# Designing a minibinder against a Dyadobacter pentapeptide repeat protein

The binder covered a patch near the N-terminus of a pentapeptide repeat protein from Dyadobacter: an exposed strand edge beside a cluster of aromatic and aliphatic side chains, fringed with charged residues. All structures and binding outcomes here were predicted by computer, and none was measured.

Target sequence: MNMYQYPDDESYHNECFSDIRDVKSDFSKRQFFNCVFRHCRFERSNFSSCNFINCQFTRCELYRVDVQHTGFRNAIFDECAIVGVEFSKCNASLLSFAFSRCVLDYSSFAGTRIATTRFDKCTLRNVDFAGVDLTGSSFENCDLSAARFENTILDEADFESAFNFTIDPRLNRIKNTSFSRQNITGLLDRFEIKIREPQSYCEQILDTLMLPCF

Starting binder, 70 residues: MKKRYRVLFFDKDGEVLDQTISTSLKFIQSMVRIRSNDPSLTDEEIKLSEKPSIGKINGKEYTRYRVEEI

A model of the two together, with the target as the first chain:
């Protein structure tokens, strides 16, 4: 008698997956070790209780996929769209990754501990970072428009080349956090103040002399 | 160089609804079971061949799949 069992014990090692176009399939409880996903599109696919260990995603699209209890260890996302994904529901003890050239818009990391995470050339529009430990993380050339920072630990994080952020220093920890002169006003957006460019020396001279402008 | 496998799913008009390429034949066979909602299909039944099958992808019915080595 042959006994056949696949779904709960599926484990994949050193495999490559390409050109998948999925909507709502149940991939739950699968283990992926050292796997590569290339040019795959997953829309609301069920990855709950999966583990992605040392996996790479390149040119993939993950739209509102289910990651409840999912683990990511040393996962790399490169040139991916990862939209509306709730990383806040992942396995909290197994959550480490890096993102490069990704669109992460509307995703949530709320309440997670992802210290030393690298975001490089990403768009992070409307991403929820409330209550996150981002100690020592970096946001190199990242667009953080409407990203939410509330009760967030940003100690030692690097925002030097990030832009469009609003980070209220009264609600967030920013000890030794790096900013540039150009983007530091992102710490002031919640203060009802006016920020003006001072008149340059040349402009002051022209105004003082009251020269006609043609 | 690792062998690569492809599964194609076709609608009633012969148009490709989806494809999956993988080095894992086990994953390819799992995709067929998922798409047909038939966990009783054996690996032997889902061998390197073209077979009639009924299932859904993106709300559209497929009526045939083909598993091939590439």
């Amino acid at each position: 008698m042959n006994m056949y069992q696949y779904p709960d014990d599926e484990s994949y090692h050193n495999e490559c997956f390409s050109d998948i176009r999925d909507v709502k399939s149940d991939f739950s409880k699968r283990q992926f070790f050292n796997c590569v996903f290339r040019h795959c599109r997953f829309e609301r696919s069920n990855f709950s209780s999966c583990n992605f260990i040392n996996c790479q995603f390149t040119r993939c699209e993950l739209y509102r996929v289910d990651v409840q209890h999912t683990g990511f260890r040393n996962a790399i996302f490169d040139e991916c769209a990862i939209v509306g994904v709730e990383f806040s529901k992942c396995n909290a003890s197994l959550l480490s990754f890096a993102f490069s050239r990704c669109v992460l818009d509307y995703s949530s990391f709320a309440g997670t501990r992802i210290a030393t995470t690298r975001f490089d050339k990403c768009t992070l529009r409307n991403v929820d970072f409330a209550g996150v430990d981002l100690t020592g993380s970096s946001f190199e050339n990242c667009d953080l428009s409407a990203a939410r920072f509330e009760n967030t630990i940003l100690d030692e994080a690097d925002f030097e080349s990030a832009f469009n952020f609003t980070i209220d220093p009264r609600l967030n920890r920013i000890k030794n956090t790096s900013f540039s002169r150009q983007n530091i006003t992102g710490l002031l957006d919640r203060f009802e103040i006016k920020i003006r460019e001072p008149q340059s020396y040349c402009e002051q001279i022209l105004d003082t002399l009251m020269l006609p402008c043609f | 160089m690792k062998k690569r496998y492809r599964v194609l799913f076709f609608d009633k008009d012969g148009e490709v609804l989806d494809q999956t390429i993988s080095t894992s034949l086990k994953f390819i066979q799992s995709m067929v079971r998922i798409r047909s909602n038939d966990p009783s299909l054996t690996d032997e039944e889902i061998k390197l061949s073209e077979k009639p099958s009924i299932g859904k992808i993106n709300g559209k019915e497929y009526t045939r799949y083909r598993v091939e080595e590439i």

The binder's second strand and the following loop ran along target residues Glu15 to Arg21, while its first helix lay over the target's Tyr12, Phe17, Ile20 and Phe27. Each candidate introduced swaps into the baseline, the best binder so far.

Candidate 1. Carrying K2Y, Q19E and F27A, the binder was predicted to bind far worse than the baseline. Binder Lys2 had formed a salt bridge with target Glu15, Gln19 had hydrogen-bonded to target Asp19, and Phe27 had touched all four residues of the target's hydrophobic cluster. The candidate could not be placed reliably. Losing the ring or putting an acid beside an acid could each be responsible.

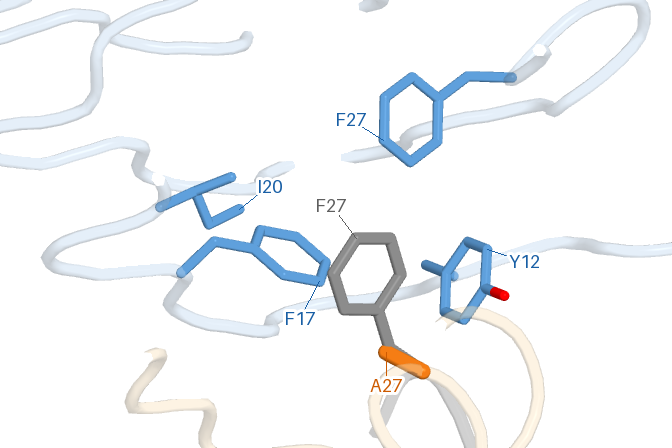
F27A beside target Tyr12, Phe17, Ile20 and Phe27, with the old side chain gray, the new one orange and the target residues blue. In every panel, a dashed line is a polar contact in that particular model; a bond that most other predictions lack is treated as absent in the text.

Candidate 2. In terms of predicted binding, D18E with F27M was a large step backward. Binder Asp18 had contacted target Arg21, but no dependable arrangement emerged after the swaps. Flexible methionine may fill the cluster less well than a flat ring, although its effect cannot be separated from that of D18E.

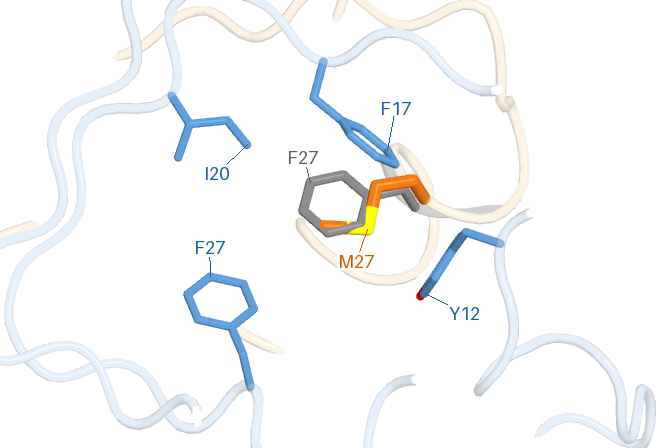
F27M among target Tyr12, Phe17, Ile20 and Phe27.

Candidate 3. Under K2Q, the computed affinity hardly moved, and the baseline stayed. Glutamine gave up the lysine's salt bridge to target Glu15 and its hydrogen bond to the backbone of target Asn14. Those contacts apparently added little, as is common where water competes for polar groups.

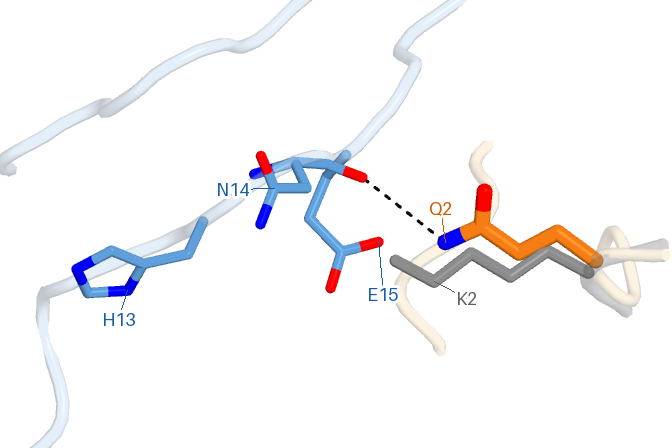
K2Q near target His13, Asn14 and Glu15.

Candidate 4. With S24M, R33L and I34P, the binder was expected to bind far worse. Binder Ser24 had contacted target Glu15, Ile34 had rested against target Ser25 and Phe27, and the binder's Arg33 had no consistent partner. The new complex was too uncertain to interpret. Proline disrupts helices, making I34P a plausible but unproven cause.

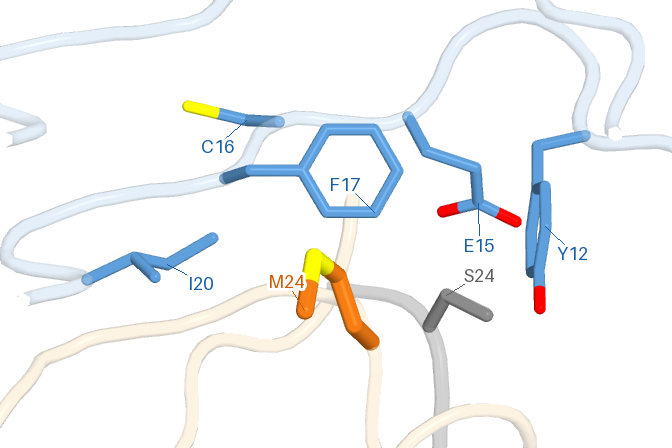
S24M with target Tyr12, Glu15, Cys16, Phe17 and Ile20.

Candidate 5. For modelled binding, D18S was an improvement, and it entered the baseline. Aspartate had leaned on target Arg21 and hydrogen-bonded to its backbone, whereas serine only grazed it. The contacts do not explain the gain.

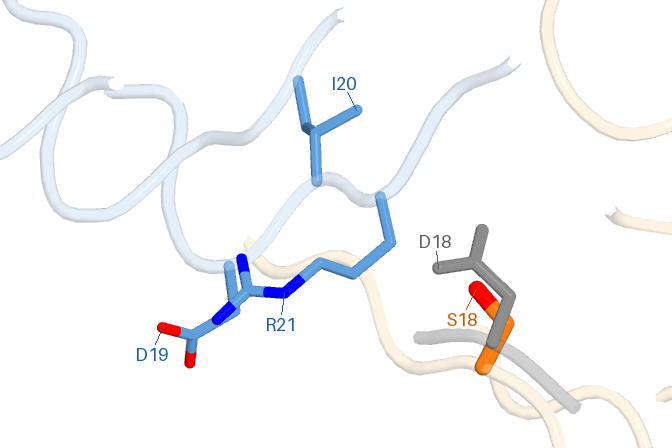
D18S beside target Asp19, Ile20 and Arg21.

Candidate 6. Under R35M and N58P, predicted affinity fell steeply. Binder Arg35 had hydrogen-bonded to the backbone of target Arg21, and binder Asn58 had touched target Val23. No convincing complex remained. Methionine cannot replace that hydrogen bond, and proline restricts a loop's shape, so either could have hurt.

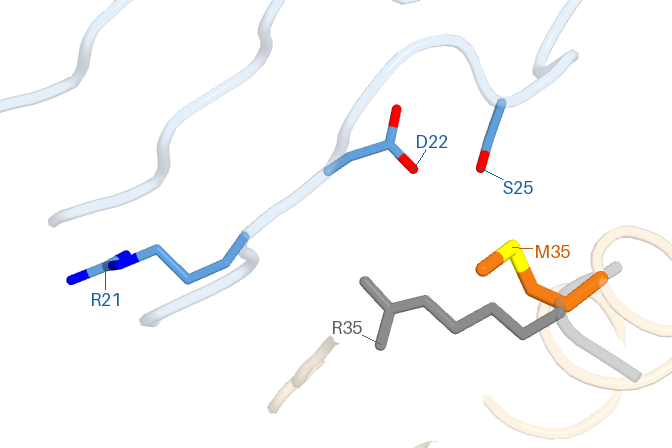
R35M near target Arg21, Asp22 and Ser25.

Candidate 7. Carrying T20A, the binder was predicted to bind better, and the swap was kept. This strand position lay against target Ile20 before and after, while binder Ser30 lost a hydrogen bond to target Glu10. A small nonpolar side chain may fit against isoleucine more comfortably than a branched one bearing a hydroxyl.

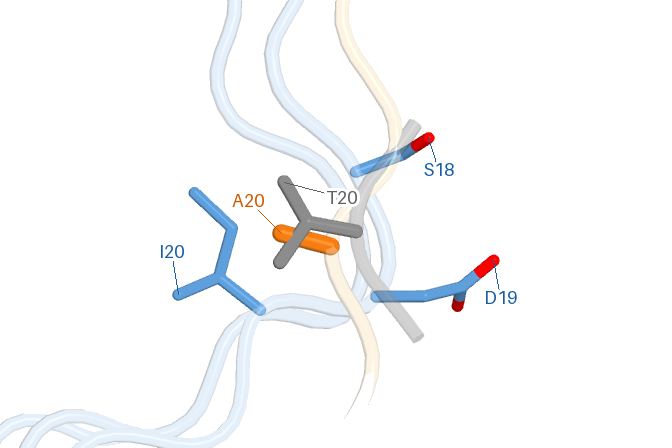
T20A opposite target Ser18, Asp19 and Ile20.

Candidate 8. In computed binding, I21F, F27A and I34L together were a major setback. Binder Ile21 had paired with the backbone of target Ser18, and both helix residues had touched target Phe27. Their replacements could not be located with confidence. Every candidate lacking the binder's Phe27 had now fared badly, suggesting that the ring mattered, though it was never changed alone.

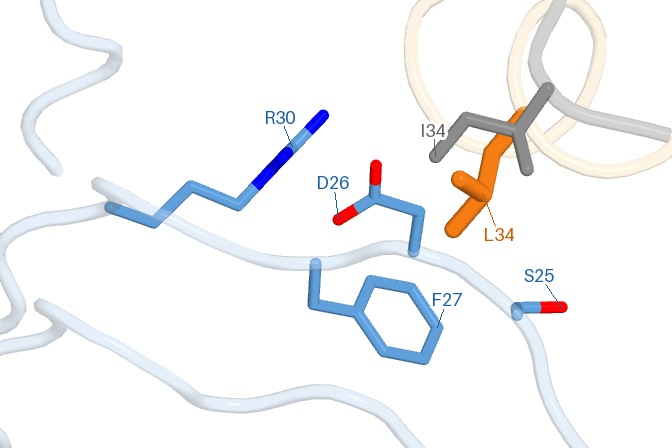
I34L with target Ser25, Asp26, Phe27 and Arg30.

Candidate 9. Under I21V and R35K, modelled affinity rose, and both swaps were carried forward. Valine preserved the backbone pairing with target Ser18. Lysine kept the salt bridge to target Asp22 and hydrogen-bonded to target Ser25 instead of the Arg21 backbone. Binder Gln19 also gained a bond to the backbone of target Asp19. The strand may have settled more snugly, through either swap or both.

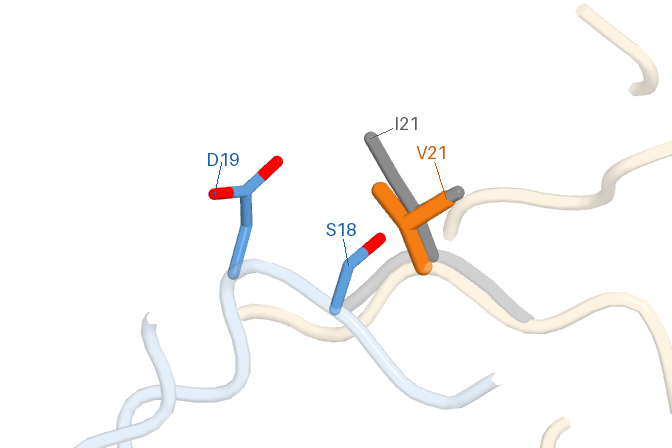
I21V beside target Ser18 and Asp19.

Candidate 10. With N58D, the binder was expected to bind much like the baseline, which was retained. The loop asparagine had no persistent contact in that baseline, while aspartate touched target Val23 and formed a salt bridge with target Arg44. The new charge pair may only have repaid the cost of shedding water.

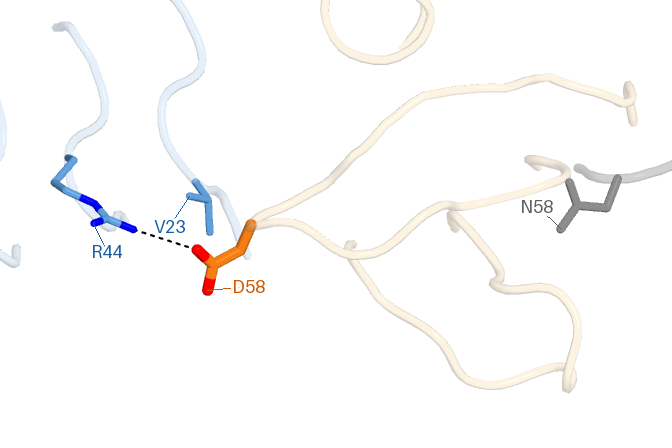
N58D near target Val23 and Arg44.

Candidate 11. For predicted binding, Q29R, M31F and K35Q were a step forward, and all three helix swaps joined the baseline. Binder Met31 had touched only target Phe27, whereas phenylalanine also reached target Ile20. Binder Gln35 replaced the salt bridge to target Asp22 with a hydrogen bond and kept the bond to target Ser25. Binder position 29 had no regular partner either way. Fuller coverage of the cluster could explain the gain, but no swap was isolated.

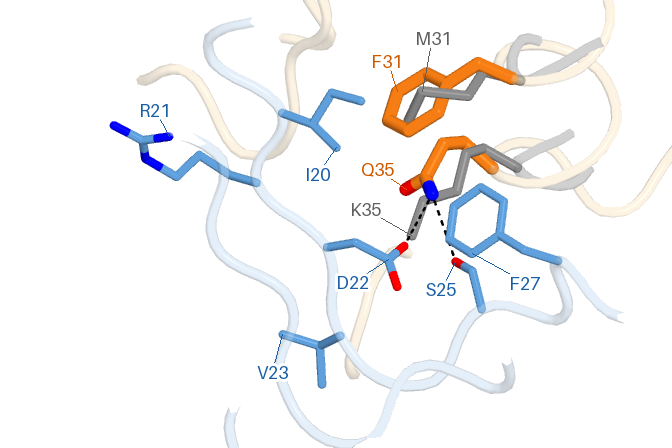
K35Q and M31F with target Ile20, Asp22, Ser25 and Phe27.

Candidate 12. Under V21I and T23N, computed affinity dropped sharply. Isoleucine kept its pairing with target Ser18 and also touched target Asp19. Asparagine preserved the loop threonine's bonds to the backbone of target Cys16 but lost its bond to target Glu15, and binder Lys2 lost its salt bridge there too. Since earlier baselines had tolerated Ile21, T23N is the likelier cause.

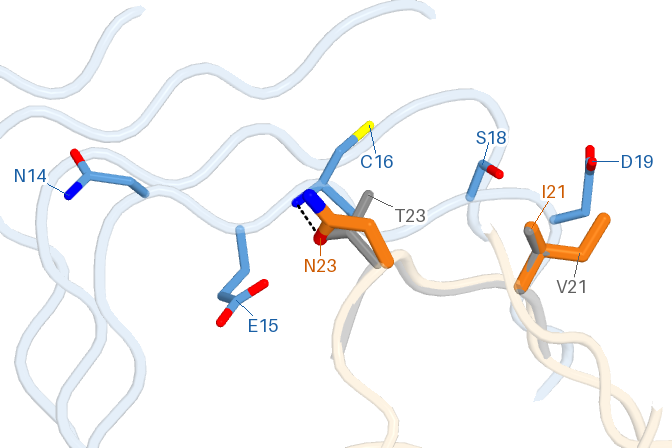
V21I and T23N along target Glu15, Cys16, Ser18 and Asp19.

Candidate 13. Carrying L8Q, S49G and N58D, the binder was predicted to bind better and became the baseline. Binder positions 8, in the first strand, and 49, in a loop, made no lasting target contact before or after. Binder Asp58 stayed against target Val23 and added a salt bridge to target Lys24, while binder Val16 and Gln19 gained contacts with target Arg21. N58D alone had been neutral, so the gain may have depended on its companions or on the changed baseline.

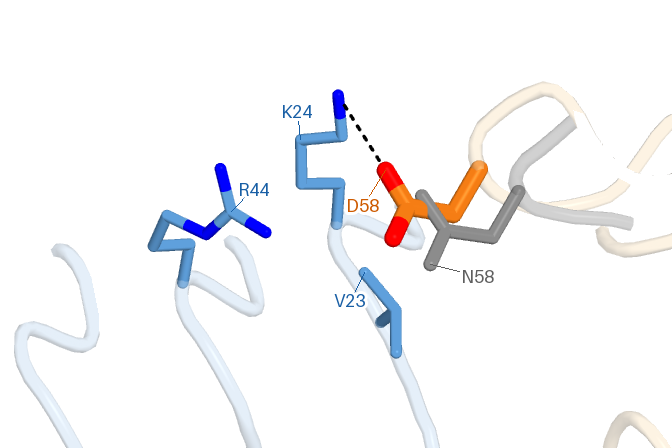
N58D among target Val23, Lys24 and Arg44.

Candidate 14. In terms of modelled binding, T23R was a large loss. Threonine had hydrogen-bonded to target Glu15 and Cys16, and arginine scarcely reached either. Binder Lys2 also lost its bonds to target Asn14 and Glu15, and binder Gln19 lost one to target Arg21. Although its charge complements glutamate, arginine was probably too long for this site. Together with T23N, this suggests a need for threonine's compact shape and precisely placed hydroxyl.

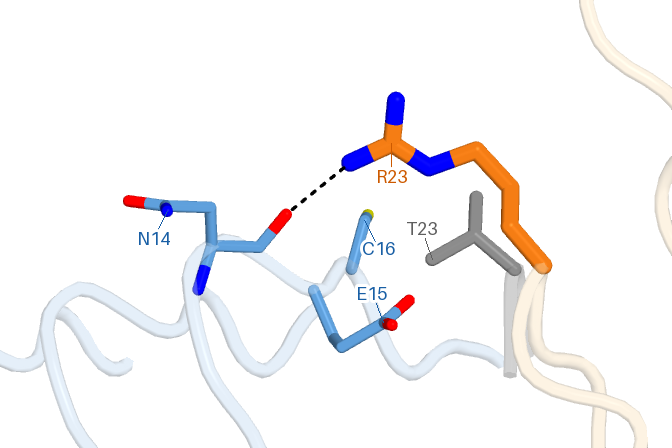
T23R beside target Asn14, Glu15 and Cys16.

Candidate 15. Under D58E, predicted affinity stayed about level, and aspartate was retained. The longer glutamate still touched target Val23 and bridged to both target Lys24 and Arg44, while binder Ile34 gained contact with target Asp26. However, binder Val16 and Gln19 each lost a contact with target Arg21, so the changes may have cancelled out.

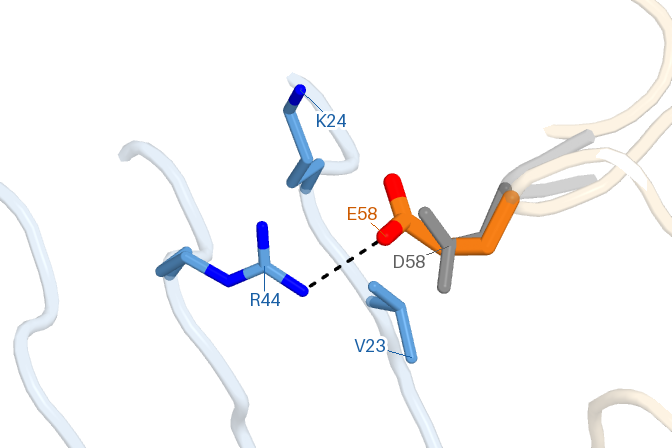
D58E among target Val23, Lys24 and Arg44.

The best design was candidate 13, which had a confidently modelled interface and was predicted to bind far better than the start. It carried L8Q, D18S, T20A, I21V, Q29R, M31F, R35Q (by way of lysine), S49G and N58D.

Final sequence: MKKRYRVQFFDKDGEVLSQAVSTSLKFIRSFVRIQSNDPSLTDEEIKLGEKPSIGKIDGKEYTRYRVEEI

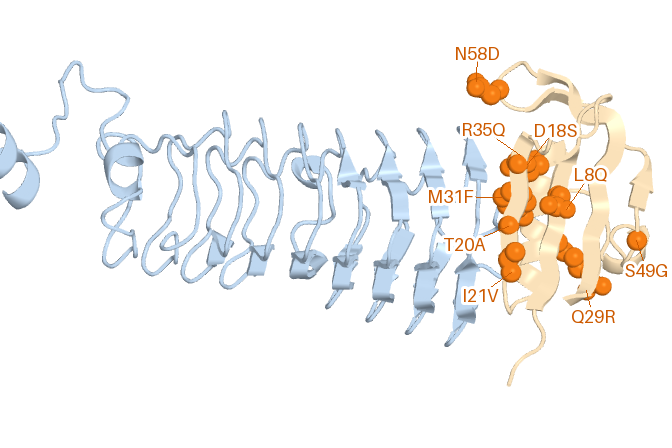
The final complex, with the target pale blue, the binder pale orange and side chains that differ from the start as orange spheres.

Along the target's strand edge, the predictions favored backbone pairing from binder positions 19, 21 and 23 to target Arg21, Ser18 and Cys16. Compact binder side chains suited this stretch: serine at 18, alanine at 20, valine at 21 and especially threonine at 23. Over the hydrophobic cluster, they favored a helix with phenylalanines at 27 and 31, isoleucine at 34, and a hydrogen-bonding residue at 35 facing target Asp22 and Ser25. The evidence for position 21 and the helix came from combined swaps.

The predictions argued against arginine and probably asparagine at binder position 23 and, less certainly, against removing the binder's Phe27 or introducing proline at 34 or 58. Salt bridges at the rim, from binder positions 2 and 58, made little predicted difference on their own.